# Nanobody designs against Bartonella ornithine carbamoyltransferase

Target, ornithine carbamoyltransferase from Bartonella: MQLGYSETIADTARVLSRFVDIVILRTTKHQRMLELAQYAQIPVINALTDDTHPCQILADILTYEEHRGPITGKILAWLGDGNNVLHSLIEAAALFGFHLHVATPKGSEPQEQFLHWARERGAYLTLTHKSSKSSSRC

Starting nanobody, numbered sequentially rather than by an antibody scheme: QVKLEESGGGLVQAGGSLRLSCAASGSTSSIDIMGWFRQAPGKEREFVADILLSVGRTYYADSVKGRFTIYRDNYKNTVYLQMNSLKPEDTAVYYCNAKELLDPGKYWGQGTQVTVSS

Modelled complex:
């Protein structure tokens, strides 16, 4: 009751921490992101800003490699609306050899041209959808 | 909504094996993780194993490591729990669980009974 929401976030962080190596969140729910980062045992990167930042992705990868070892073979999760930063991350998956799990709302998927480009170069990409909050009324 | 249906439970002698199955149906495109929990009489529900469906990375409770194997068939939206070297302590109702990576909204099956006799 009093801690149900916090315990749910902590469970999410624990599950993420055992299955993925880095989480990149693009969400307007800033408080949820902060709570998740509090409990996570893996890096949680905020992709909230709308500025175009291919250089930011490269910087984040280099920072990870300085602290956690090579990123090749690791699992990165993008969670949130697709944008140009996601497209740069998809290209980085091909170049650095990490697996990218992309969960976007329907209608916010990455553009096919980036997926095609990366897959032709051997990127291992998984695409899923975040469930919409459309309460399915009968 | 996602519906989970477990099968494969039953009675088995200690040292034996069973394979549980859990098939997901409905709005499955958002399911990222599936797994198993169990609940023995008078005890809290406890984690057994789960798997990240995208790449097949797995995680096990210490009490079952080396004896249980979780694996997936993504085409059928089904996960399996192969349970070997069963012990009376493994007796429980086994529940399938499914969730999204970021959403703790968990889906649960109805449970399947596993009974290990000595």

All structures and changes in binding described here were predicted by computer, and none was measured in the lab.

## CDR1 and CDR3

The first design made the change S30Y in the binder's CDR1, and its predicted effect was negative. Serine had rested against target S131, whereas tyrosine lay against target H129 and K130. The ring may have been too bulky for this spot, and the starting sequence remained the working design.

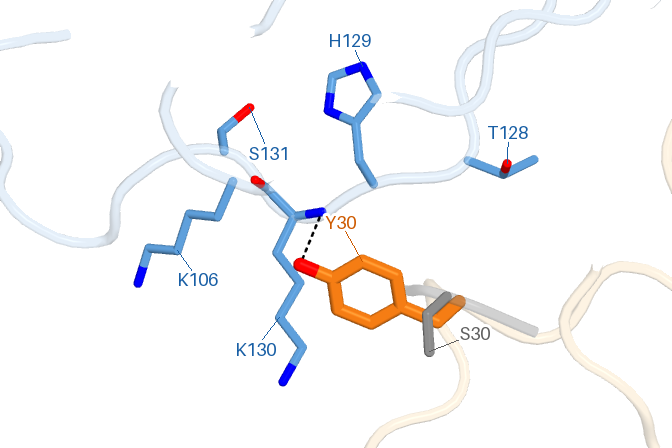
S30Y near target H129, K130 and S131, with the old side chain gray, the new one orange and target residues blue. Here and below, any dashes link polar atoms that lie close in one sampled model; the description keeps to bonds found in a majority of the models.

K99R, in CDR3, had a positive predicted effect and was carried forward. Both side chains touched target V15, but lysine had also sat close to the like-charged target R18. Arginine avoided that encounter, and binder L101 gained contact with target L79. Since the charge was unchanged, the benefit probably came from where arginine placed it.

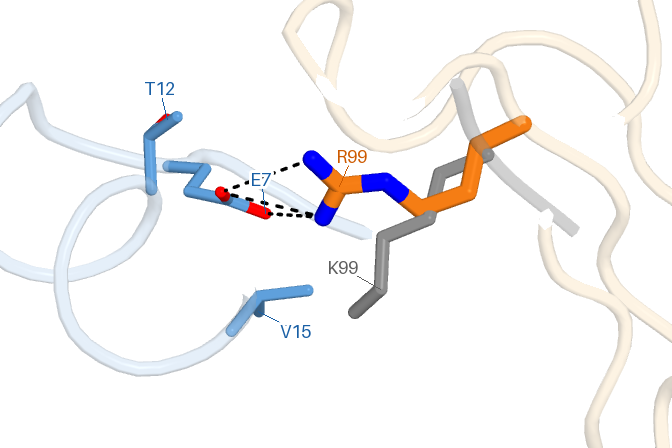
K99R with target E7, T12 and V15.

With L102F, also in CDR3, the predicted effect was positive, and phenylalanine joined the working design. Leucine had touched target L25 and L79. The ring kept both and reached target L16, V23, A77, W78 and A103, apparently filling a hydrophobic pocket more completely. Binder E100 also gained a salt bridge to target K130, although binder S29 and S54 lost hydrogen bonds.

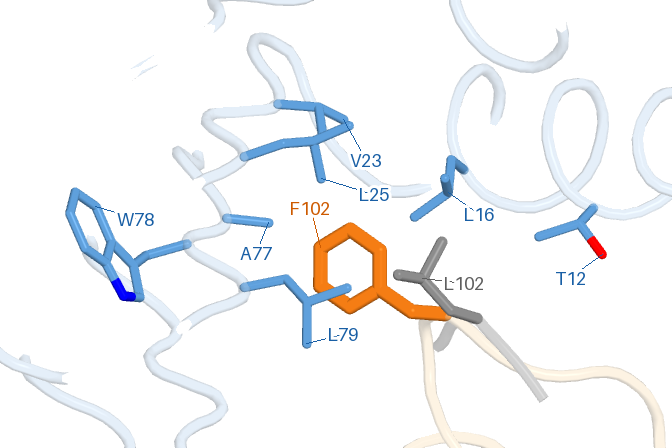
L102F among target L16, V23, L25, A77, W78 and L79.

The next design, F102V, came out negative in the prediction, so phenylalanine stayed. Valine reached only target L79 and K130, and the salt bridges from binder E100 and D103 to target K130 disappeared. Together with the leucine result, this suggested that the pocket needed bulk as well as hydrophobicity.

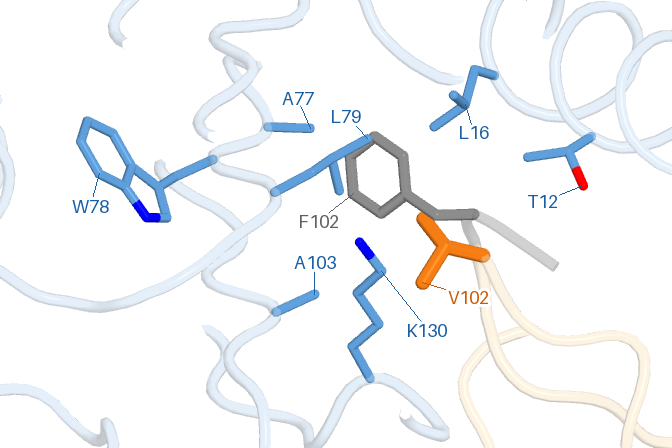
F102V with target L16, A77, W78, L79 and K130.

Changing the binder's CDR3 lysine with K106Y had a neutral predicted effect and was not kept. A hydrogen bond to target S131 gave way to one with target D11. Binder R99 gained a hydrogen bond to target T12, while binder E100 and D103 lost their salt bridges to target K130. These gains and losses may have roughly cancelled.

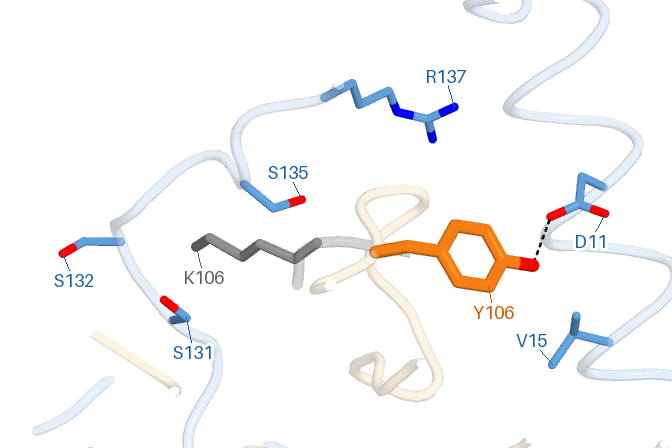
Binder K106Y with target D11, V15 and S131.

## Around target F19 and the neighboring strands

For I33Y in CDR1, the predicted effect was negative, and isoleucine was retained. Isoleucine had touched target F19, and tyrosine touched target V15 as well. However, binder R99 lost its own contact with that valine, so the larger ring may simply have displaced a useful neighbor.

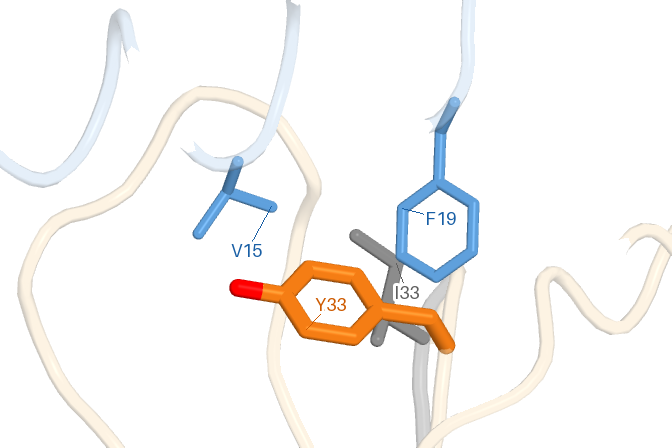
I33Y beside target V15 and F19.

S54Y in CDR2 had a strongly negative predicted effect and was dropped. Serine had lain against target T126, with a backbone hydrogen bond to target Y124. With tyrosine, the binder could not be placed reliably on the target, leaving no new contacts to interpret. A lack of room against the strand was one possible cause.

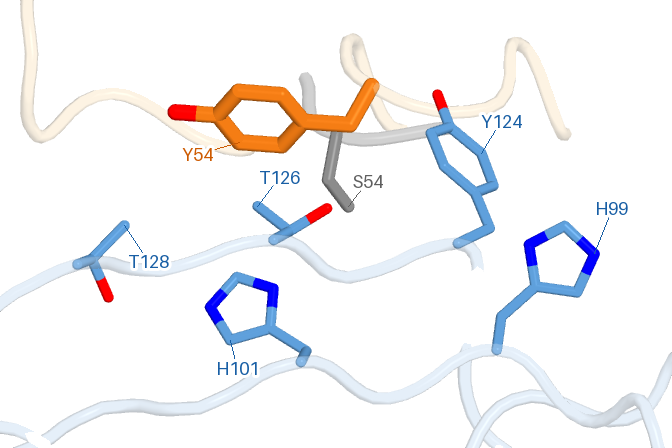
S54Y with target H101, Y124 and T126.

A negative effect was predicted for Y59F in CDR2, so the working design kept tyrosine. Tyrosine had contacted target R18 and F19, but phenylalanine held only R18. The hydroxyl may have helped position the ring, though no hydrogen bond from it was seen.

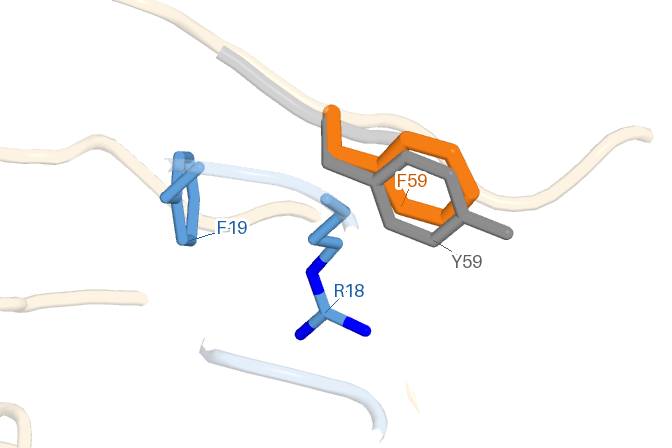
Y59F beside target R18 and F19.

## CDR3 near target Y5 and E7

The predicted effect of G105P was positive, and the working design took on the proline. Glycine had made no consistent contact, whereas proline sat against target Y5. Binder S29 regained a backbone hydrogen bond with target H129, while binder F102 lost contact with target A77, W78 and A103. Proline rings pair well with aromatic side chains, and a stiffer loop may also have helped.

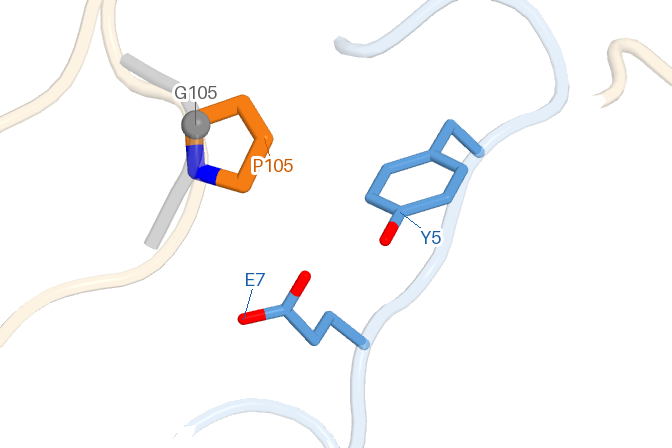
G105P with target Y5 and E7.

Next door, P104L gave a negative predicted effect and was set aside. Both residues touched target E7, so the direct contacts did not explain the result. Binder S29 lost its backbone bond to target H129 and binder L101 left target V20, while binder Y59 and F102 gained contacts. Removing proline may have let the loop shift.

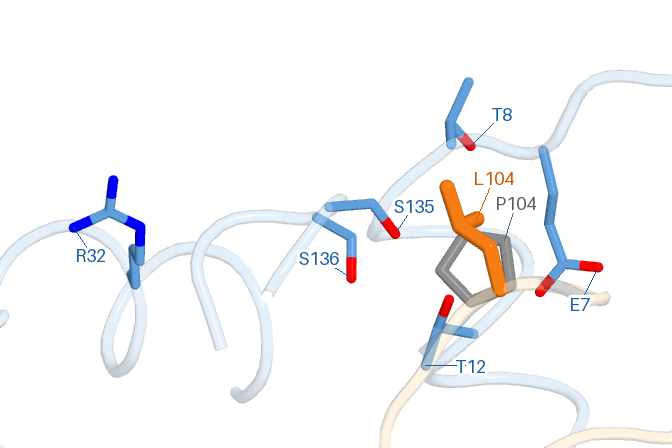
P104L with target E7, T8 and T12.

P105R was negative in its predicted effect, leaving proline in place. Arginine gave up target Y5 and lay against the like-charged target K133. Binder F37 also lost target Y5, and binder R99 traded a salt bridge with target E7 for one with target D11. As with glycine, the missing ring contact and a more flexible backbone were plausible costs.

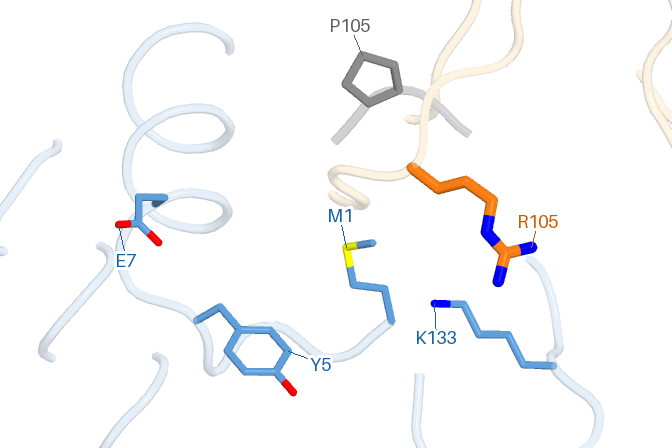
P105R with target Y5, E7 and K133.

For R99T, the prediction showed a large negative effect, and arginine stayed. In the working design, arginine by then formed a salt bridge with target E7 as well as touching target V15. Threonine made no lasting contact, and binder S29, S30 and F37 lost interactions too. The position seemed to need length and positive charge, which arginine presented better than lysine.

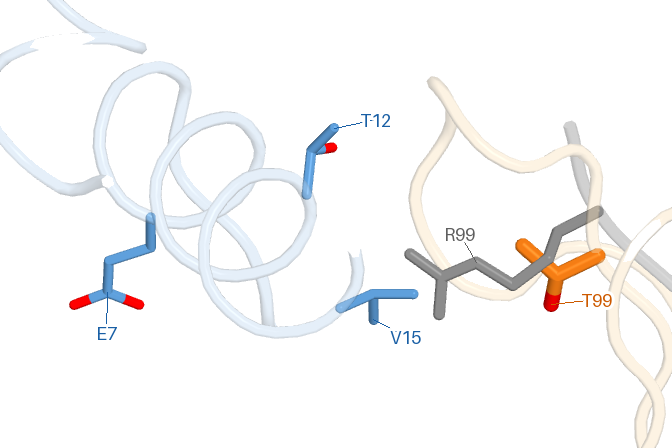
R99T with target E7, T12 and V15.

## CDR2 and CDR1 along target F19, H101 and H129

The CDR2 change L52W had a negative predicted effect and was not adopted. Leucine had touched only target F19, and tryptophan added target V20, I75 and H101. Yet binder D32 lost its hydrogen bond to target H101, and binder S29 and S30 lost theirs to the backbone of target H129. The large ring probably crowded CDR1 away from its partners.

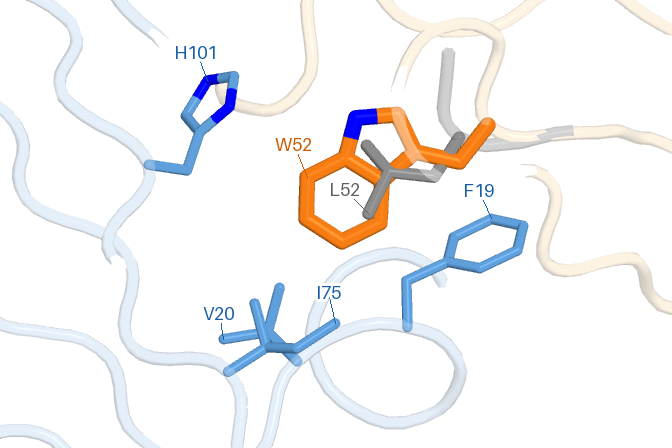
L52W among target F19, V20, I75 and H101.

S29M in CDR1 produced no appreciable predicted effect, so serine remained. Serine had hydrogen-bonded to target H129, including backbone to backbone, whereas methionine only grazed target T128 and H129. A new salt bridge between binder D103 and target R32 may have offset the loss.

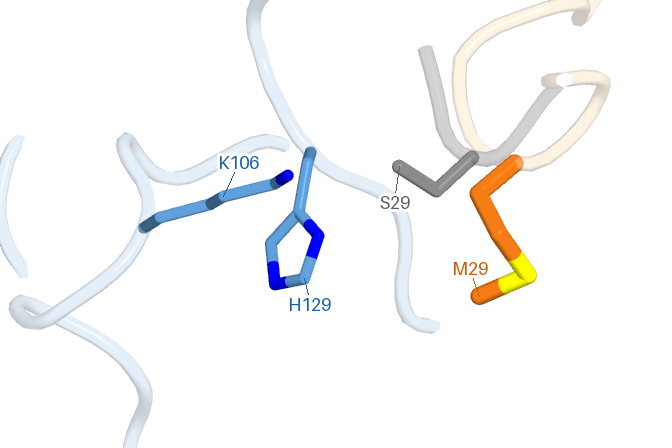
S29M near target K106 and H129.

At the same position, S29Y had a neutral predicted effect and was likewise left out. Tyrosine lost the serine's hydrogen bonds and just brushed target T128 and H129. The bridge from binder D103 to target R32 appeared again, and binder F102 reached target A77 and W78. Both designs suggested that the serine's bonds were dispensable.

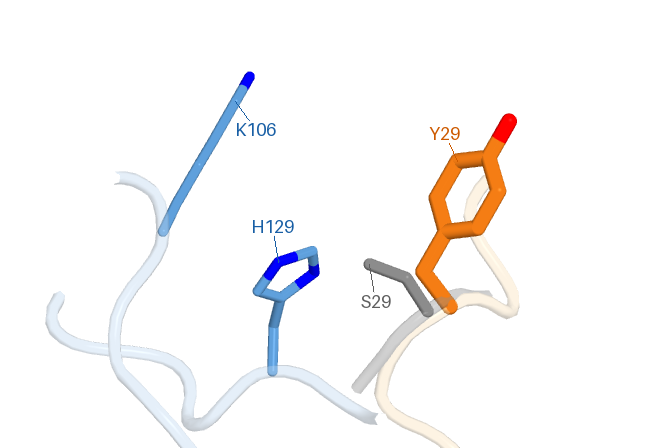
S29Y near target K106 and H129.

The predicted effect of R57L in CDR2 was strongly negative, and the change was discarded. Arginine had formed a salt bridge with target D21 and a hydrogen bond to the backbone of target F19, while lying against target F19 and I75. Leucine kept only the nonpolar contact with F19. Lacking arginine's reach and charged tip, it presumably could not anchor this edge of the interface.

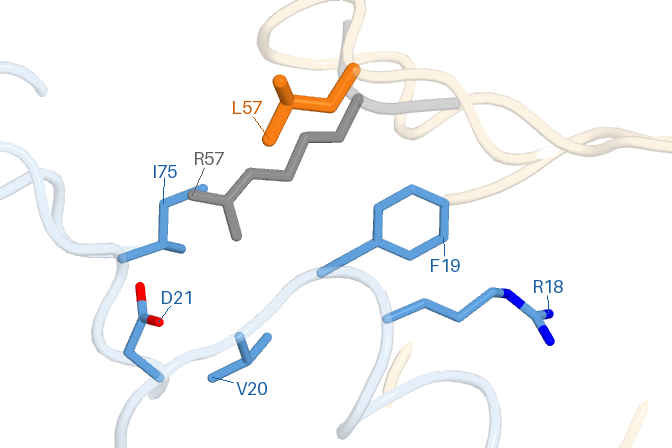
R57L with target F19, D21 and I75.

## What the target wants from a binder

The best design combined K99R, L102F and G105P, all in CDR3. Its predicted effect relative to the start was strongly positive, and its interface was modelled with confidence.

Final sequence: QVKLEESGGGLVQAGGSLRLSCAASGSTSSIDIMGWFRQAPGKEREFVADILLSVGRTYYADSVKGRFTIYRDNYKNTVYLQMNSLKPEDTAVYYCNARELFDPPKYWGQGTQVTVSS

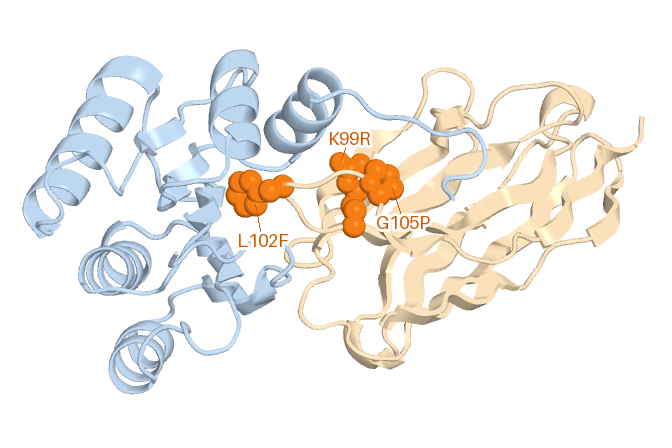
The whole final complex, with the target pale blue, the binder pale orange and the side chains that differ from the start as orange spheres.

The predictions favored arginine at binder positions 57 and 99, pairing with target D21 and E7 respectively, and replacing either with a shorter, uncharged residue was very costly. They favored a large hydrophobic ring at binder position 102, where phenylalanine sat among target L16, V23, L25, M33 and L79. They also preferred proline at binder positions 104 and 105, the latter meeting target Y5 alongside framework residues F37 and W108.

Around target F19, the predictions favored medium-sized aliphatic residues at binder positions 33 and 52, with tyrosine at 59 beside target R18. Binder positions 30 and especially 54 did better with serine than with tyrosine, while 29 and 106 tolerated the changes tried. The main thing to avoid was aromatic bulk at 30, 33, 52 or 54, where even added contacts came with weaker predicted binding.